The target is a pentatricopeptide repeat-containing protein from Mesangiospermae.

Target sequence: MLMMLARNKMIEGARQVWMDLRSEDVRFDQHTYGDIVRAFCDGGLLDLGMEFYDDMRSSSDPPLSLPFRVILKGLIPFPELREKVKQDFLELFPDMIVYDPPDDLL

Starting minibinder sequence: SLAGKIARLKRILRAAQQLRGEVRRAIDRIADGPDADSPPGIAELRAKTILVRVLTIAINVTKRQIAKDERRLARLLAQ

This is the structural model for those sequences.
Amino acid sequence: MLMMLARNKMIEGARQVWMDLRSEDVRFDQHTYGDIVRAFCDGGLLDLGMEFYDDMRSSSDPPLSLPFRVILKGLIPFPELREKVKQDFLELFPDMIVYDPPDDLL
Amino acid sequence: SLAGKIARLKRILRAAQQLRGEVRRAIDRIADGPDADSPPGIAELRAKTILVRVLTIAINVTKRQIAKDERRLARLLAQ
Repeated sequence: MLMMLARNKMIEGARQVWMDLRSEDVRFDQHTYGDIVRAFCDGGLLDLGMEFYDDMRSSSDPPLSLPFRVILKGLIPFPELREKVKQDFLELFPDMIVYDPPDDLL
Repeated sequence: SLAGKIARLKRILRAAQQLRGEVRRAIDRIADGPDADSPPGIAELRAKTILVRVLTIAINVTKRQIAKDERRLARLLAQ
């Protein structure tokens, strides 16, 4: 119980750091976006992860396939979000293949 | 102003470094304590390790932005 309350306070602190960076218009490259989004997905902070995914998509930098693949791997436990990101990826890179995990592993 | 942005970024950097230190110390306390091999303790170690990872990315990005903005400020002042 106390460990979960301390974790939630630390998550709130980490969220505030990232929101403060966004308010200062700090720009990331596409590989950094992939790493940020993946780390938030691995940590279960999906709302913040998807906010940075949207920032990645709005970036003036050209999209890269590897950041998408990194994010898609992190979204395996979250099939509705994964399908959304998968469709975005295939619109940008229509010749690429995304393997879905087997249903019995979901 | 650019000088104002740099000052705000430095405050963000210090907050991130302080929080990462808090998370690291919490990891050490759990790892050294009675819950280190319990299911709740293992879950907390994993969650906090991910928090160290996200804070480290933020720290590195913030350092890069400060260096970039300090170089820009120096160029403006040299005009």

Every structure and every effect on binding described here is a computed prediction, not a measurement.

The starting binder serves as the reference, the best design so far, and the first swap is I12F. In the binder's helix 1, I12 rests against the target's D20 and L21. The design is a poorer predicted binder, so isoleucine stays. F12 keeps D20 but loses L21, and the binder's L19 parts from target A14. The rigid ring probably fits this spot less well than the smaller, branched side chain.

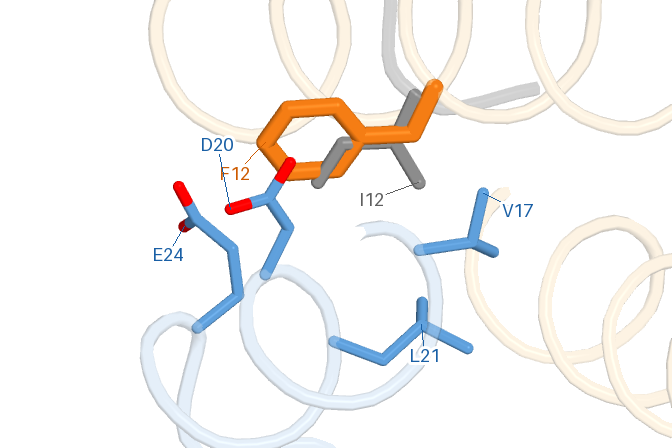
I12F near target V17, D20, L21 and E24, with the old side chain in gray, the new one in orange and target residues in blue. Dashes in these pictures mark polar contacts in a single prediction; only those that persist from model to model count as bonds in the text.

E44M replaces a helix 2 glutamate that lies against target M3 and R7 and forms a salt bridge with the arginine. Predicted binding is about the same, and the reference stands. M44 finds no lasting partner, and binder K48 loses touch with target M10. These contacts appear to contribute little, as often happens when a charge pair competes with water.

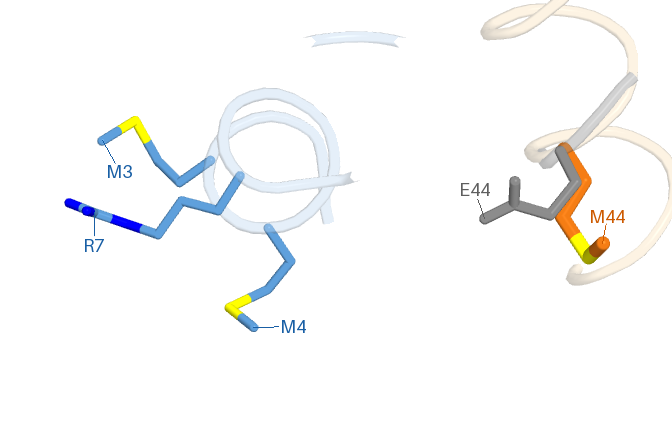
E44M beside target M3, M4 and R7.

Further along helix 2, L51 touches the target's M10 and I11. The swap L51M gives a comparable predicted binder and is not kept. Methionine meets the same partners, while binder R53 comes close to the similarly charged target R38. One medium-sized hydrophobic side chain seems able to stand in for another here.

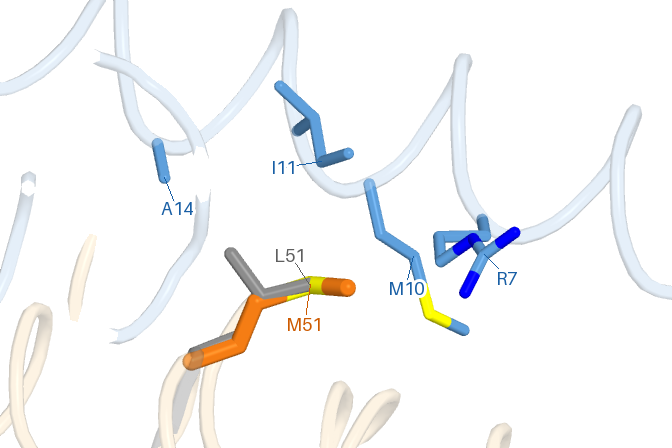
L51M with target R7, M10, I11 and A14.

V54W puts the largest aromatic side chain in place of a helix 2 valine that contacts target F40. The design is neither a better nor a poorer predicted binder, and valine remains. W54 reaches target A14, V17, W18, I36, F40 and F52, and binder R46, A47 and I50 pick up target G43, L45 and F40, respectively. However, binder I50, L55 and I57 let go of target D42, A14 and W18. The gains may be offset by the rearrangement needed to house the ring.

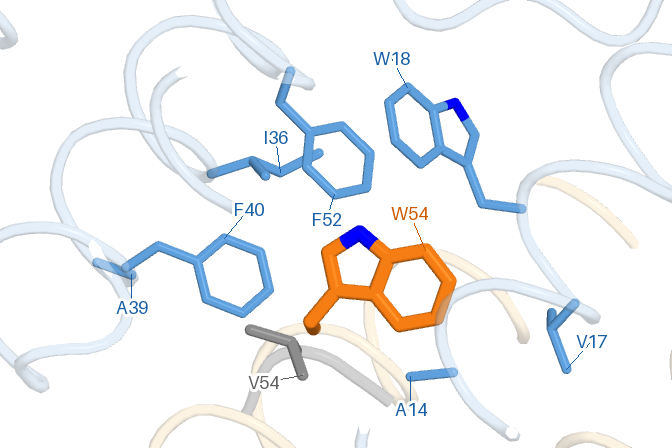
V54W among target A14, V17, W18, I36, A39, F40 and F52.

L51K brings a positive charge to where the binder's leucine meets target M10 and I11. Predicted binding hardly moves, so the reference is unchanged. K51 leans on target A14 instead. Binder L19 loses target M10 and A14, and binder K5 no longer nestles against target E24. The contacts do not explain why these losses are tolerated.

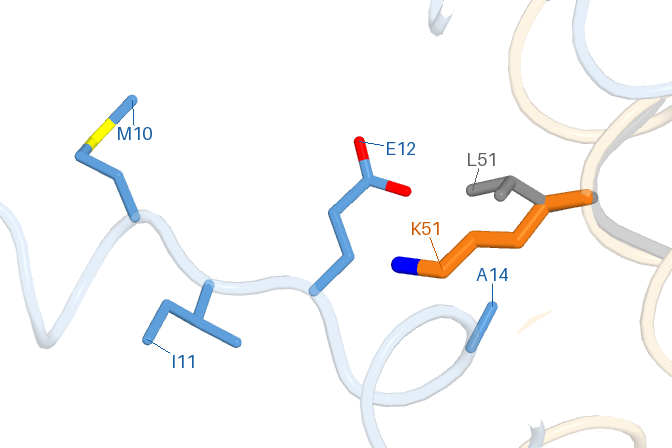
L51K alongside target M10, I11, E12 and A14.

In helix 1, E22 only grazes target M10, and E22Q removes its charge while preserving its shape. The result is an equivalent predicted binder, which is set aside. Q22 makes the same faint contact, and binder R53 again approaches target R38. With no charged partner, the glutamate's charge probably matters little.

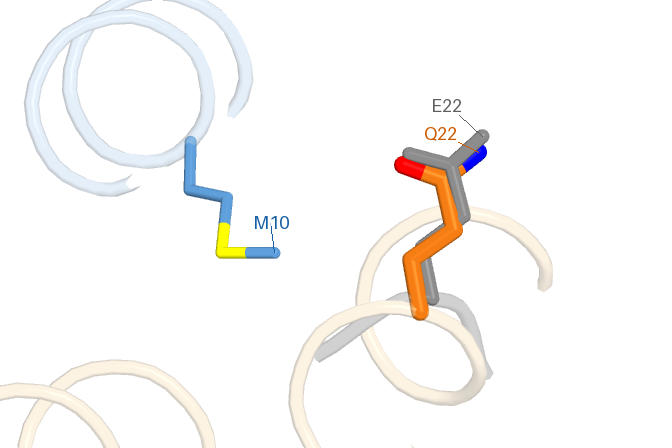
E22Q next to target M10.

A58F enlarges a helix 2 alanine that sits against target W18. This design is a better predicted binder and becomes the reference. F58 keeps W18 and extends to target V17, L21, F28 and F52. Elsewhere, binder R46 gains a hydrogen bond to the backbone of target D42 and a contact with G43, and binder A47 meets target L45. Binder L51 and I57 lose target I11 and W18, respectively.

The likely reason is that alanine's methyl group leaves a hydrophobic, aromatic-rich hollow unfilled, and a phenyl ring occupies it. Tryptophan at binder position 54 reaches some of the same residues without benefit, which suggests that the ring's size or direction of approach matters.

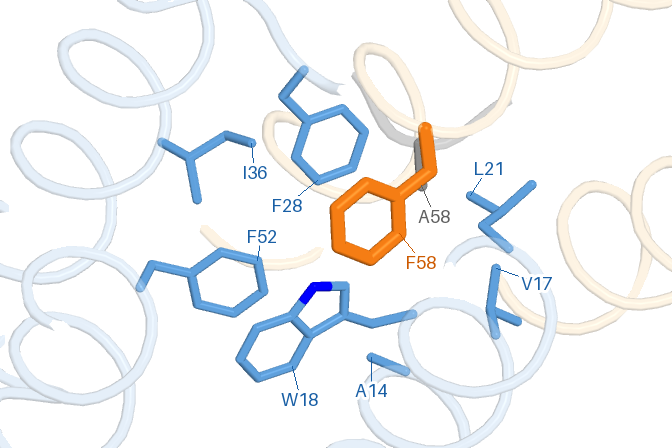
A58F amid target A14, V17, W18, L21, F28, I36 and F52.

With F58 in place, A15R changes a helix 1 alanine that has no stable contact with the target. The design is level with the reference as a predicted binder and is not carried forward. R15 does form a salt bridge with target D20. The cost of ordering a long side chain and stripping water from both charges may cancel the attraction.

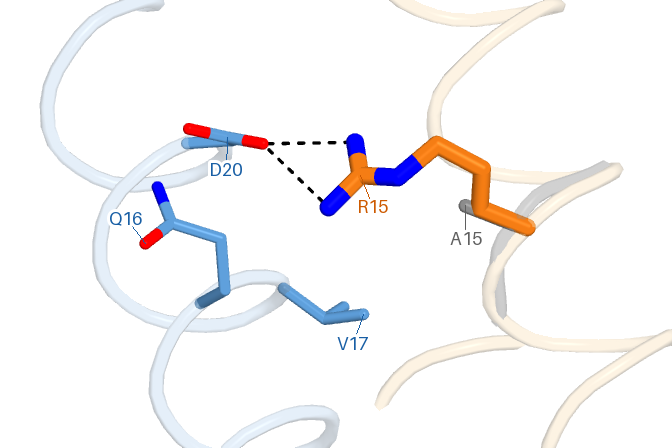
A15R near target Q16, V17 and D20.

K48L alters a helix 2 lysine that, in this reference, merely brushes target M3, R7 and M10. Predicted binding is much as before, and lysine is retained. L48 settles against R7, and binder L51 regains target I11. This modest extra packing is apparently too little to matter.

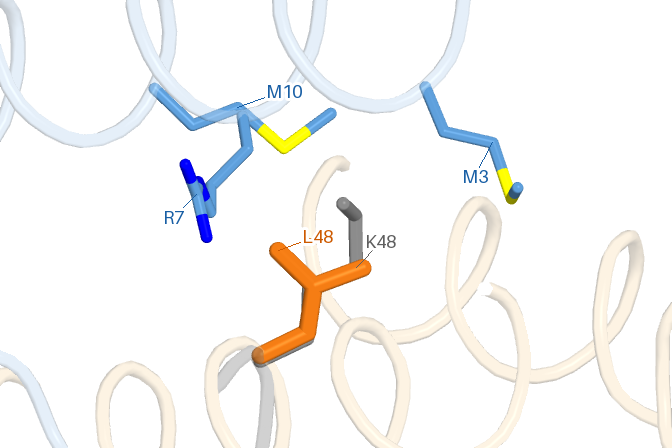
K48L with target M3, R7 and M10.

Q18 in the binder's helix 1 has no regular partner on the target. Q18R yields a similar predicted binder, leaving the reference as it is. Arginine finds no partner either, presumably because the position faces solvent.

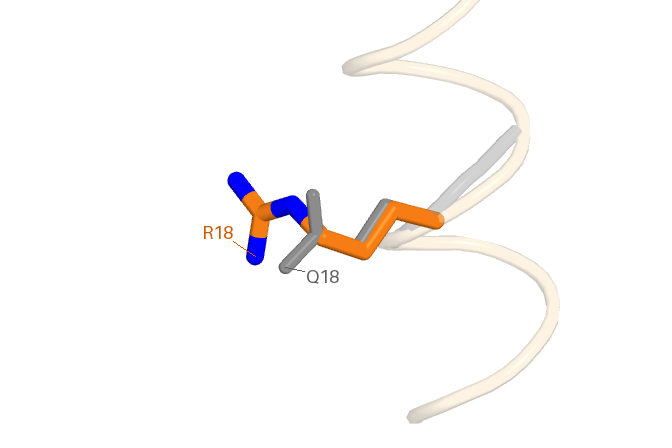
Q18R, with no target residue near enough to be drawn.

Q65N shortens a helix 2 side chain that rests on V26, in a target loop. There is no real change in predicted binding, and the swap is dropped. N65 still reaches V26, so either amide seems long enough for this contact.

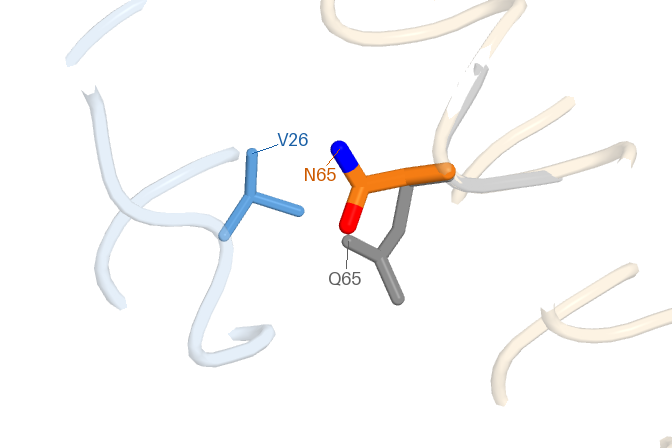
Q65N beside target V26.

D35T falls in the loop between the binder's helices, where aspartate skims target M3. As a predicted binder the design matches the reference, which stays. Threonine touches M3 just as lightly, suggesting that the position is too peripheral for its charge to count.

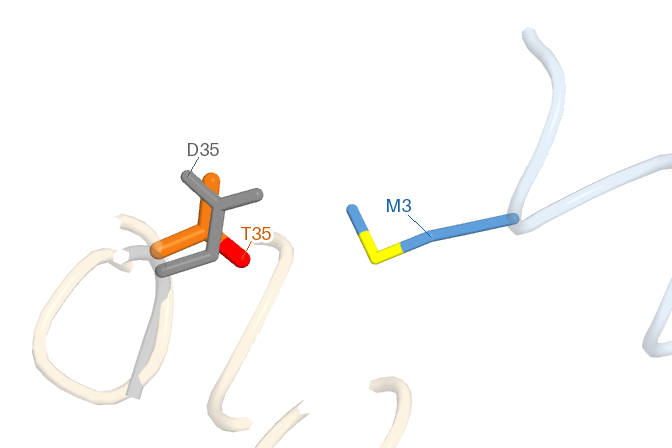
D35T next to target M3.

I50G removes a helix 2 side chain that lies across target A39, F40, D42 and G43. A better predicted binder results, and the new reference carries both A58F and I50G. G50 makes only a glancing contact with A39, while binder V54 now reaches target I36.

Glycine usually destabilizes a helix, and lost packing is usually a cost. One plausible reading is that the bulky isoleucine props the binder away from the end of this target helix, and that removing it lets neighboring residues seat better. It also takes a greasy group away from the charged target D42.

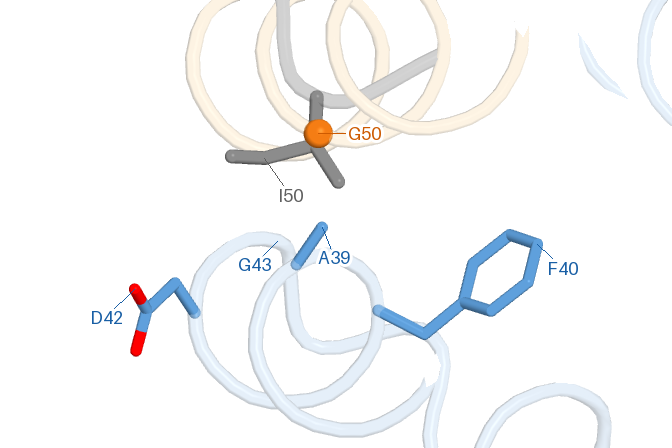
I50G facing target A39, F40, D42 and G43.

In this reference, binder E22 lies against target M10, and E22N makes it shorter and neutral. Predicted binding holds steady, so glutamate stays. N22 scarcely reaches M10. Together with E22Q, this suggests that neither the charge nor the contact is important.

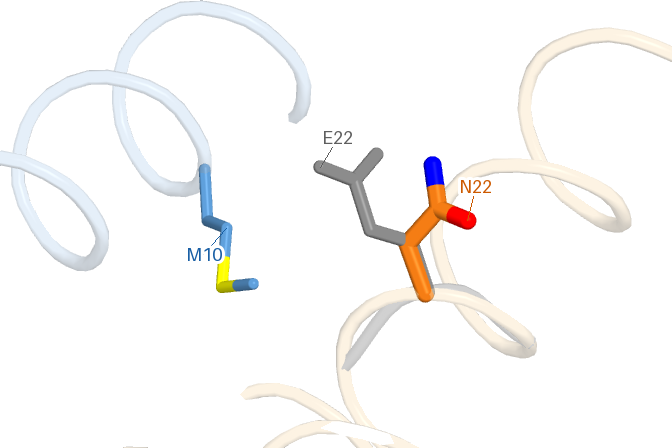
E22N near target M10.

R53V replaces a helix 2 arginine that touches target A39 and forms a salt bridge with target D42. The design is about as good a predicted binder as the reference and is not adopted. V53 keeps A39 without the salt bridge, and binder F58 loses a contact with target I36 that it makes in the reference. This charge pair, too, looks dispensable.

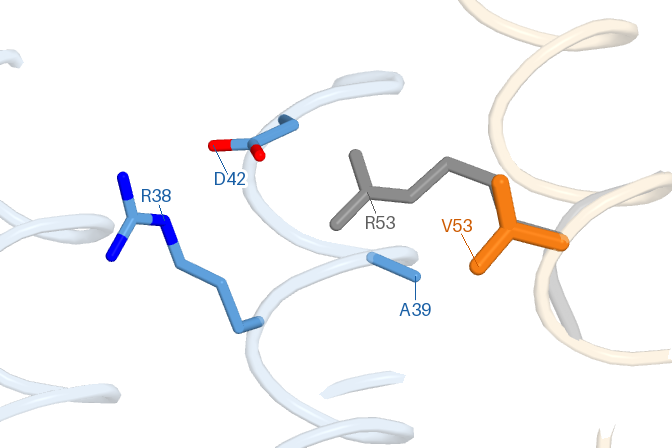
R53V with target R38, A39 and D42.

A16V adds bulk to a helix 1 alanine that abuts target V17. The swap makes little difference to predicted binding, and alanine is kept. V16 still contacts only V17, while binder F58 again loses target I36. Unlike the ring at position 58, the added atoms seem to find no hollow to fill.

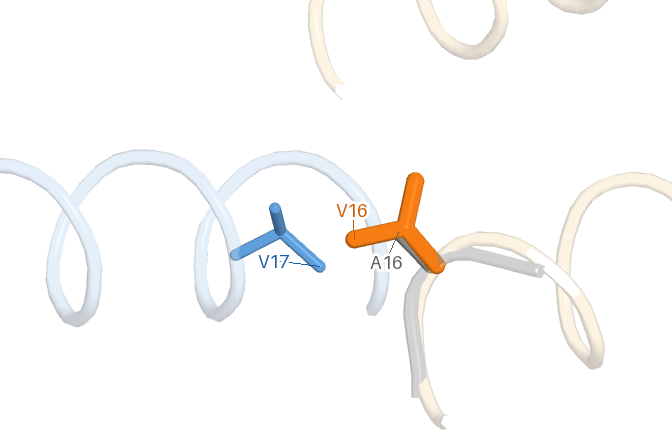
A16V beside target V17.

E44K reverses the charge of the binder glutamate that contacts target M3 and pairs with target R7. The design is on a par with the reference as a predicted binder and does not replace it. K44 keeps M3 and loses R7, perhaps because the flexible lysine can turn away from the like charge. As with E44M, the salt bridge appears unnecessary.

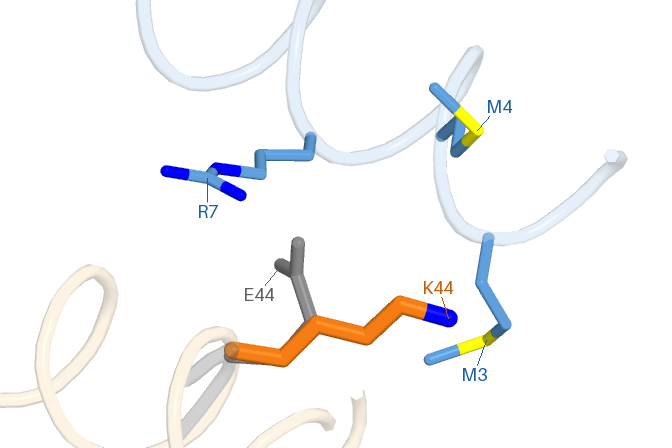
E44K alongside target M3, M4 and R7.

The best design overall combines A58F and I50G. It is a far better predicted binder than the starting design, and its interface is modelled with confidence.

Final sequence: SLAGKIARLKRILRAAQQLRGEVRRAIDRIADGPDADSPPGIAELRAKTGLVRVLTIFINVTKRQIAKDERRLARLLAQ

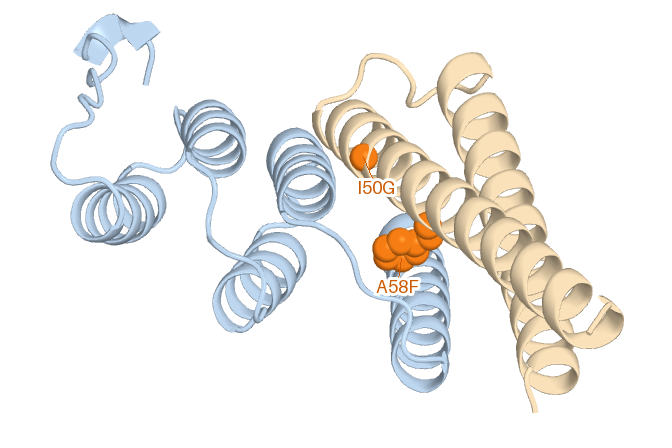
The whole final complex, with the target in pale blue, the binder in pale orange and the swaps I50G and A58F marked by orange spheres.

The predictions favor a binder that covers this target's hydrophobic helical surface and fills the hollow lined by V17, W18, L21, F28, I36 and F52. Phenylalanine at binder position 58 suits that hollow, while position 50, opposite target A39 to G43, does better with glycine than with isoleucine. Around them, the modelled interface rests on aliphatic binder residues: I12, A16 and L19 in helix 1, and V54, L55, I57 and V61 in helix 2. Binder K5, R8 and L9 also gather around target E24. Several of these positions are never varied, so their roles are inferred from contacts alone.

The predictions argue against phenylalanine at binder position 12, and they offer no reward for extra bulk at 16 or 54. They are also largely indifferent to adding a salt bridge at 15, removing one at 44 or 53, and the swaps tried at 18, 22, 35, 48, 51 and 65. What they favor is side-chain size matched to the available space, with a ring where the target seems to leave room and minimal bulk where it seems to come close.